# Side-chain substitutions in a minibinder against a YjgF-like protein

The target is a YjgF-like protein with the sequence: MSLSFVSTPDAPAAVGPYNQAVKVGNLLFASGSLGIDPATGKLVDGGLEAQTKQALRNLKTIIEAGGATIDKVVKTTVFLADMNDFATMNAIYSEFFGGHKPARSAVQVARLPLDGRFEIECIVSLA

The starting minibinder has the sequence: SKLAKEMEKKLGGMSSKEIKAYYEKNFDKSLEYAEVYGERHGLSGEYLLLAHMTVLEEPEGFKKLSPLLQEALRDINKNLGRR

Co-folded model of the target and the binder:
Amino acid sequence: MSLSFVSTPDAPAAVGPYNQAVKVGNLLFASGSLGIDPATGKLVDGGLEAQTKQALRNLKTIIEAGGATIDKVVKTTVFLADMNDFATMNAIYSEFFGGHKPARSAVQVARLPLDGRFEIECIVSLA
Amino acid sequence: SKLAKEMEKKLGGMSSKEIKAYYEKNFDKSLEYAEVYGERHGLSGEYLLLAHMTVLEEPEGFKKLSPLLQEALRDINKNLGRR
């Protein structure tokens, strides 16, 4: 199976040895999204809540650029700077997916890029 | 900025590979340099530094960057004597 790559100027540029997403077969693998403004690369103001909303918008943009929709997300991995933010994150996450319930891991990490509060990656079905 | 002029003297005339290696070896100072342009252009300096390192390695990636990143990198490259 050959690889194809997702690149859209409407999501944060891949600024390193990675792509916004990679497609293989009938799966799309999205790189982790942070709560950054795609034009400036700055974390949005408003802490965990604003960063979660922006990161999910960035992820949705990448998924759609890949030709998929968020109701086809099969697995997410959520990275938190602080697990005490889980309930707030979870409410925003639930609203974003609107009743769709991907498989999920949620973990706290020592540190996220840019000292962000939230990061999410996912795998999406193209089928 | 005095830091930017010092860096541009240091890096001017270097190849893409040499500049990338310098950024890797001197990350904190390179971040300070990138932050001069980040502030000027309304960008995260770290994001700008990483974008520059990316396109120094893979020049075709320039077209994939946001317009603000492209503008800032053109500014940096002009002051480094690059295209």

All structures and outcomes described here are computational predictions, and none rests on an experimental measurement.

## 1. H to L at position 52

The first variant changes H to L at position 52, in the binder's fourth helix, where the histidine has no stable contact with the target. By the score it is inferior to the starting design, which remains the reference, meaning the best design so far and the parent of the next variant. The leucine variant cannot be placed on the target with confidence. No lost contact explains this, although an effect on the binder's own fold is possible.

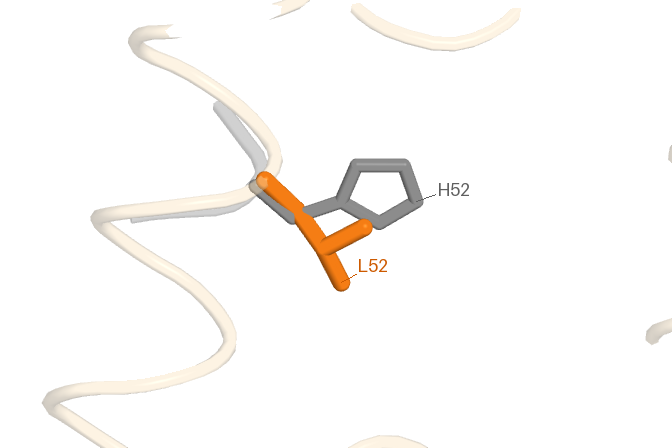
H to L at binder position 52, with the old side chain in gray and the new one in orange; target residues, otherwise blue, are too distant to be drawn. Throughout, dashed lines are the polar contacts of just the one model drawn; the text goes by what most predictions agree on, which may be fewer bonds.

## 2. Y to Q at position 47

Y47, also in the fourth helix, hydrogen-bonds to the backbone of target A13 and rests against target V15, T40 and G41. Changing Y to Q at position 47 gives a variant that is inferior by the score, so the tyrosine stays. No reliable binding geometry is predicted. Glutamine can still form hydrogen bonds, but it probably cannot replace the broad ring that spans the target loops carrying V15 and T40.

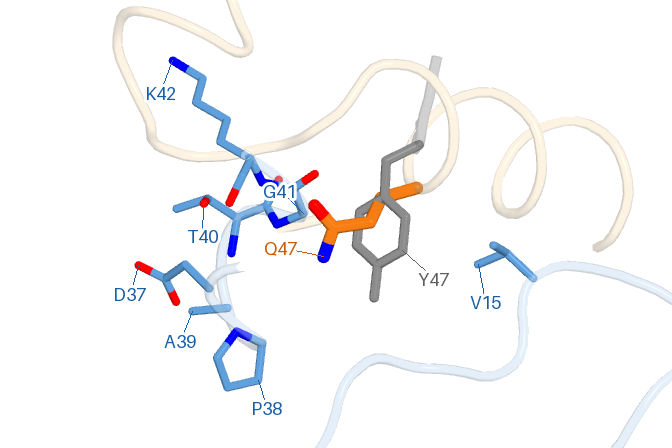
Y to Q at binder position 47, superimposed on the reference pose, with target V15 and D37 through K42.

## 3. L to K at position 43

This variant substitutes L to K at position 43, a binder loop site where the leucine lies against target T40. It is inferior by the score and is set aside. With lysine, the arrangement of the complex becomes uncertain. A long, charged side chain may be a poor partner for the methyl group that threonine offers to a nonpolar neighbour.

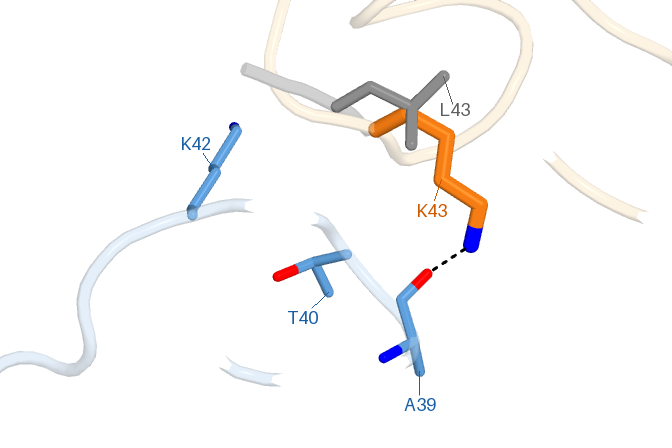
L to K at binder position 43, beside target A39, T40 and K42.

## 4. L to S at position 65

The substitution of L to S at position 65 alters a binder loop residue that only grazes target A13. The result is inferior by the score, and leucine is retained. The prediction does not settle on a trustworthy pose. So marginal a contact hardly accounts for this; the leucine may instead support its own loop in a way that a small, polar serine cannot.

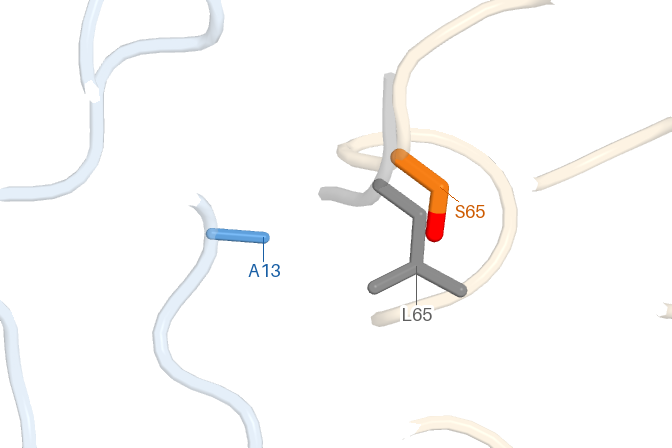
L to S at binder position 65, near target A13.

## 5. L to V at position 50

In the binder's fourth helix, L50 makes a nonpolar contact with target V15. The variant with L to V at position 50 is inferior by the score, leaving the reference unchanged. Its placement on the target is unreliable. Valine is also hydrophobic, but it is shorter and less suited to a helix, so it may fail to reach V15 or may unsettle the local backbone.

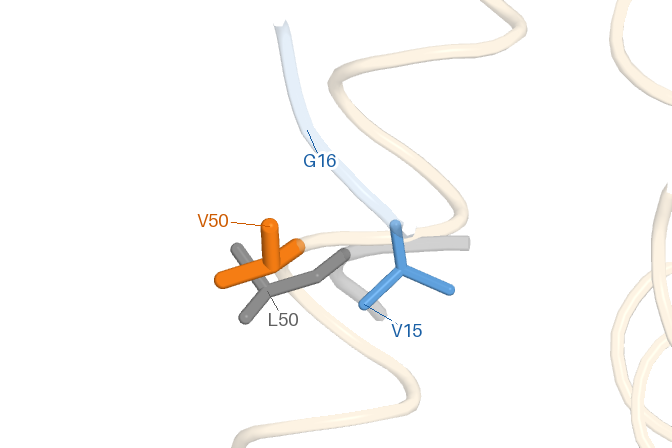
L to V at binder position 50, with target V15 and G16.

## 6. L to V at position 43

Here the substitution is L to V at position 43, replacing the loop leucine that contacts target T40. The variant is far superior by the score and becomes the reference.

V43 still lies against target T40, while binder Y47 loses its own contact with that residue. The contacts alone therefore do not explain so large a gain. One possibility is that a compact, β-branched side chain keeps the nonpolar contact while letting the loop sit more comfortably against the target.

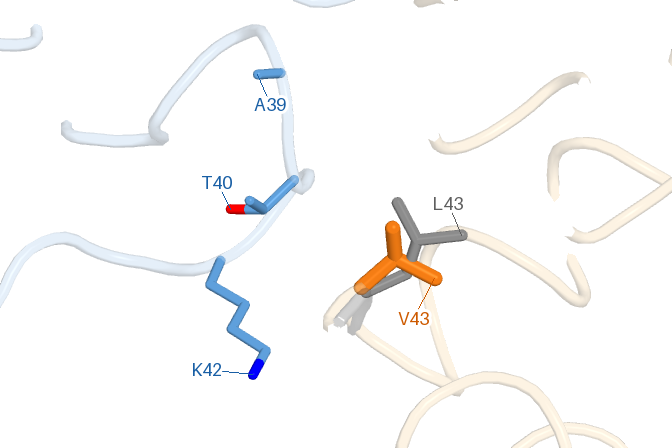
L to V at binder position 43, with target A39, T40 and K42.

## 7. S to D at position 44

The adjacent loop residue, S44, forms a backbone-to-backbone hydrogen bond with target T40 and touches target G41 and K42. With S to D at position 44, the design is about level with the reference by the score, and the substitution is not adopted. Aspartate keeps the hydrogen bond and the K42 contact, though not the contact with G41. The tolerance probably arises because the bond uses main-chain atoms, and a negative charge near the target lysine brings no evident benefit.

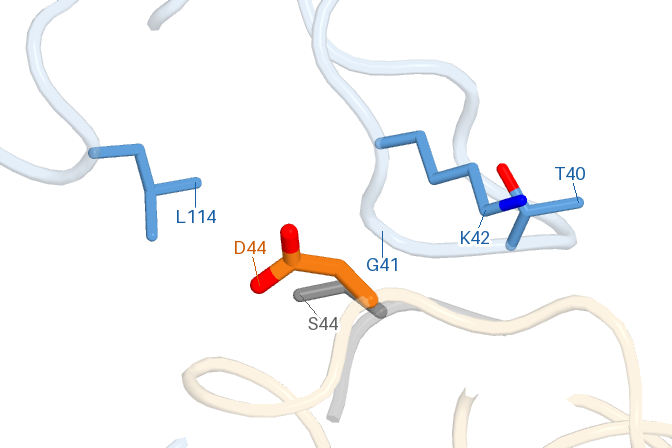
S to D at binder position 44, with target T40, G41, K42 and L114.

## 8. A to L at position 51

This variant changes A to L at position 51, where the alanine of the fourth helix only brushes target V15. It is far inferior by the score, so alanine is kept. The leucine does make fuller contact with V15, but binder T54 loses the contact it has with that valine in the reference. The larger side chain seems to crowd the site, gaining its own contact at the expense of the surrounding fit.

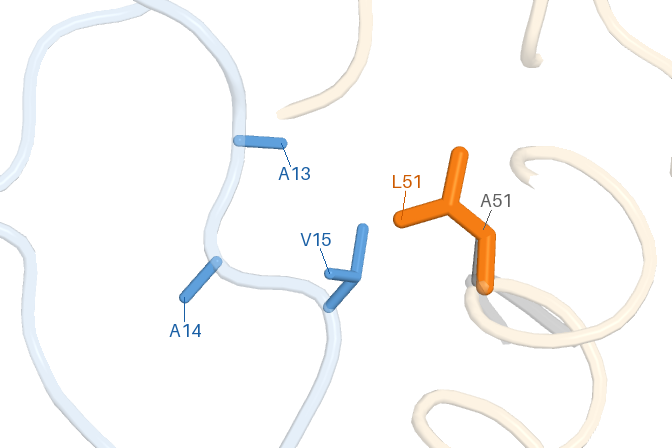
A to L at binder position 51, with target A13, A14 and V15.

## 9. K to T at position 64

K64, in the binder's fifth helix, makes only glancing contact with target S7 and A13. Substituting K to T at position 64 leaves the score essentially unchanged, and the reference keeps its lysine. Threonine touches the same residues just as lightly. This suggests a peripheral position at which neither the length nor the charge of lysine matters much.

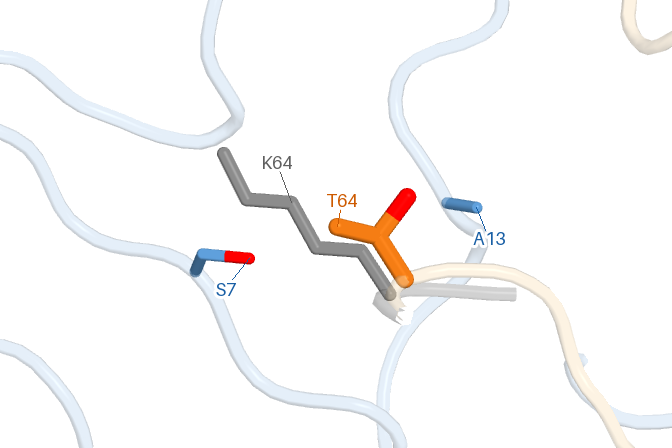
K to T at binder position 64, with target S7 and A13.

## 10. G to R at position 61

The substitution of G to R at position 61 places a long side chain in the fifth helix, where glycine has no persistent contact with the target. This variant is superior by the score and takes over as the reference, carrying both V43 and R61.

The arginine hydrogen-bonds to the backbone of target G16 and Y18. Loops often expose carbonyl oxygens, and arginine has both the reach and the donor groups to engage them. These added bonds are the likely source of the gain, although replacing glycine may also steady the helix.

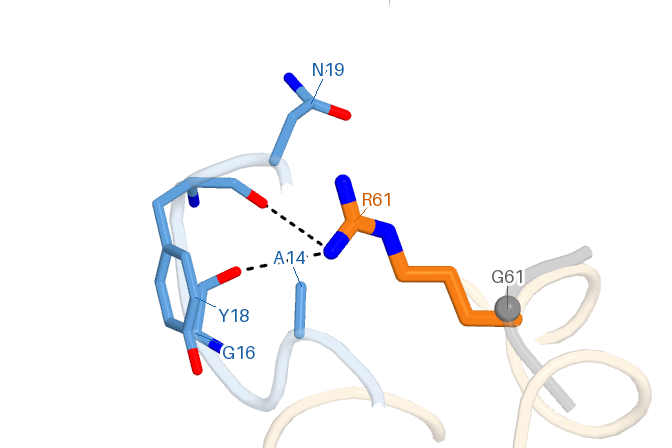
G to R at binder position 61, with target A14, G16, Y18 and N19.

## 11. V to Q at position 43

In the reference, the loop residue V43 sits against target T40. A change of V to Q at position 43 proves far inferior by the score and is discarded. The complex is no longer predicted with confidence. Like the lysine tested earlier, glutamine is long, flexible and polar at its tip, which may be unsuitable for a close nonpolar contact.

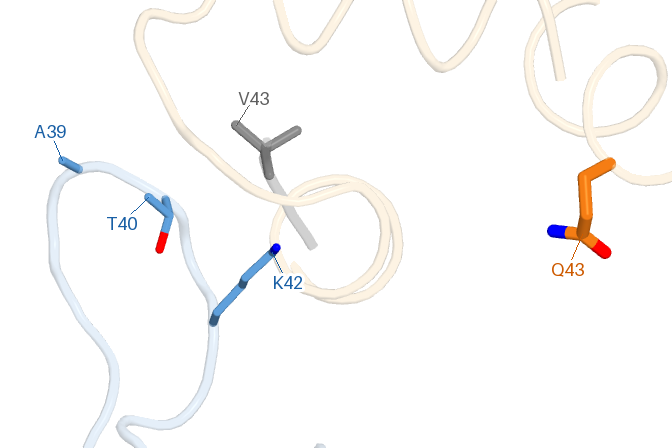
V to Q at binder position 43, overlaid on the reference pose, with target A39, T40 and K42.

## 12. V to S at position 43

This variant changes V to S at position 43, again replacing the valine that meets target T40. By the score it is far inferior, and valine stays. No dependable pose emerges for the serine variant, so small size alone does not appear to be enough. Taken together, the results for leucine, lysine, glutamine and serine suggest that valine suits this site by being both compact and hydrophobic.

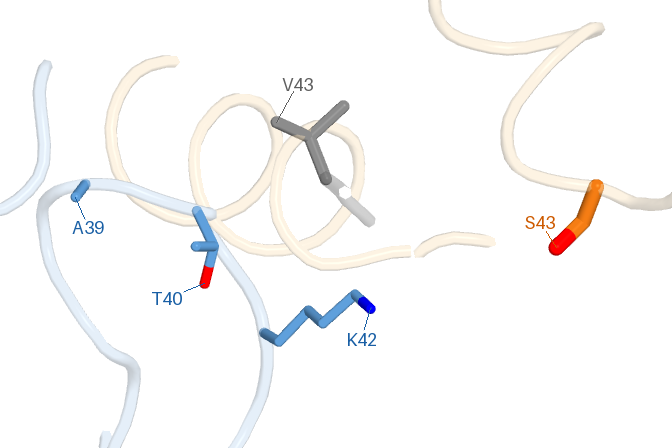
V to S at binder position 43, overlaid on the reference pose, with target A39, T40 and K42.

## 13. G to A at position 38

Binder G38 lies in the third helix and has no sustained contact with the target. The variant with G to A at position 38 is comparable to the reference by the score and is not carried forward. Alanine likewise forms no lasting contact. It generally favors a helix more than glycine does, but any such benefit does not register here.

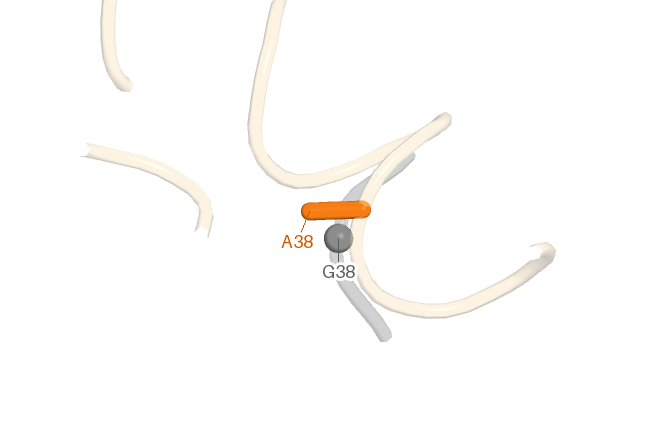
G to A at binder position 38, with no target residue near enough to be drawn.

## 14. L to I at position 69

The substitution of L to I at position 69 affects a residue of the sixth helix that lightly touches target A39. The variant is superior by the score, and I69 joins V43 and R61 in the reference.

Isoleucine skims both A39 and T40 of the target, and elsewhere binder R61 gains a hydrogen bond to the backbone of target A14. Because the direct contacts remain faint, the benefit may be indirect. The different branching could adjust how the binder sits and so improve the position of the arginine.

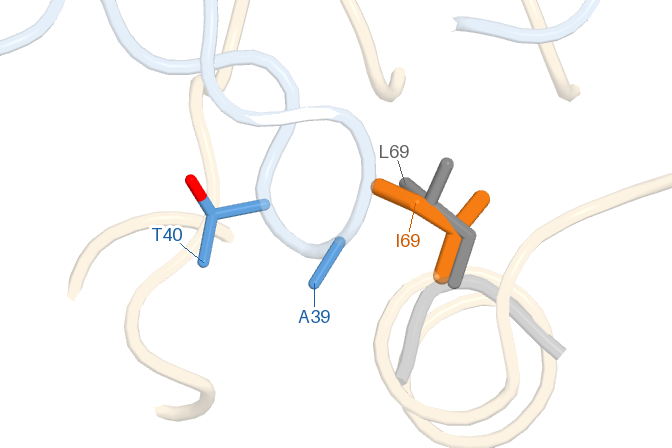
L to I at binder position 69, with target A39 and T40.

## 15. R to Y at position 61

In the current reference, R61 hydrogen-bonds to the backbone of target A14 and G16. Changing R to Y at position 61 yields a design that is inferior by the score, so arginine is retained. Tyrosine bonds to the A14 backbone and leans against that residue, but the bond from this position to G16 is absent, and binder T54 no longer rests on target V15. A rigid ring with a hydroxyl probably cannot follow the target loop as well as a flexible chain ending in a guanidinium group.

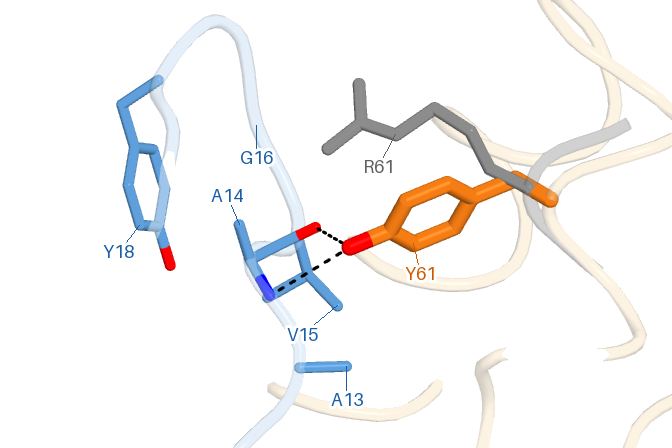
R to Y at binder position 61, with target A13 through G16 and Y18.

## 16. S to D at position 44

The substitution of S to D at position 44 now recurs in a binder containing R61 and I69. As before, the serine shares a main-chain hydrogen bond with target T40 and contacts target G41 and K42. The score shows no appreciable difference, and serine remains. Aspartate preserves all of these interactions this time, and binder K64 gains a contact with target S7. A neutral result in both backgrounds supports the inference that the backbone matters more here than the choice between these side chains.

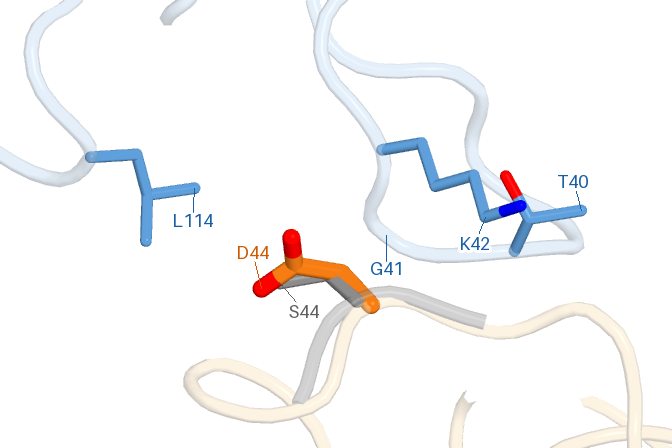
S to D at binder position 44, shown among target T40, G41, K42 and L114.

## 17. R to L at position 61

This variant substitutes R to L at position 61, replacing the fifth-helix arginine that bonds to the backbone of target A14 and G16. It is inferior by the score and is not kept. Leucine has no side-chain hydrogen-bond donor and makes only faint contact with A14. Since leucine is well suited to helices, the result suggests that arginine contributes through its polar contacts, beyond any steadying of the helix.

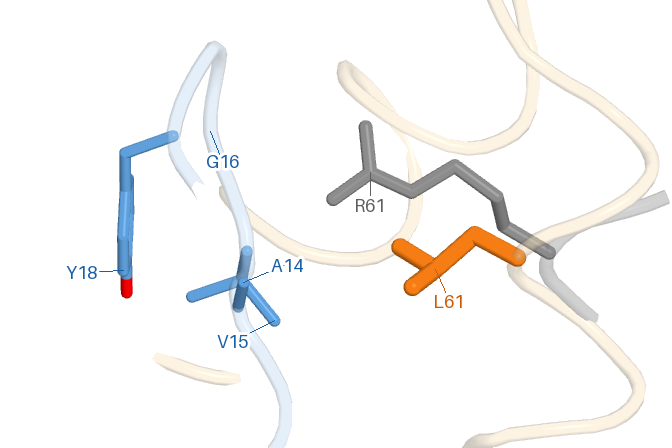
R to L at binder position 61, with target A14, V15, G16 and Y18.

## The best design and what the predictions favor

The best design is variant 14, which combines L to V at position 43, G to R at position 61 and L to I at position 69. It is far superior to the starting design by the score, and its interface is predicted with confidence.

Its sequence is: SKLAKEMEKKLGGMSSKEIKAYYEKNFDKSLEYAEVYGERHGVSGEYLLLAHMTVLEEPERFKKLSPLIQEALRDINKNLGRR

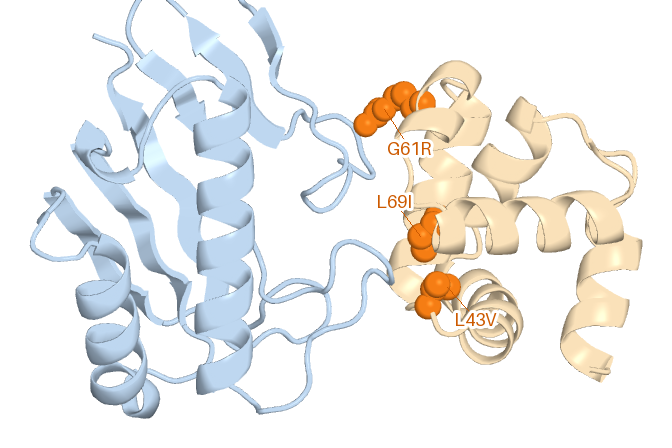
The whole final complex, with the target in pale blue, the binder in pale orange and the side chains that differ from the start as orange spheres.

The modelled site consists of target loops, chiefly the stretches from A13 to G16 and from A39 to K42, and the binder's hydrogen bonds go to their backbone. On the first stretch, the predictions favor nonpolar packing around target V15 together with side chains that can reach the main chain. Binder Y47 supplies an aromatic ring against target V15, I36 and G41, and a hydrogen bond to target A13. Leucine is preferred to valine at binder position 50. At position 61 a long, flexible donor is favored, with arginine ahead of glycine, tyrosine and leucine.

On the second stretch, the predictions favor a compact hydrophobic residue, valine, at binder position 43 against target T40. Position 44 contributes a backbone hydrogen bond with either serine or aspartate, and isoleucine is preferred to leucine at position 69. The interface is completed by binder T54 at target V15 and G16, binder S66 and L68 at target A39, and binder E46 at target L114, although no variant tests their preferences.

The predictions argue against polar or charged residues at binder position 43, glutamine in place of the ring at 47, and the bulk of leucine at 51. They also favor keeping H52 and L65, whose tested replacements are inferior even though these binder residues have little or no contact with the target.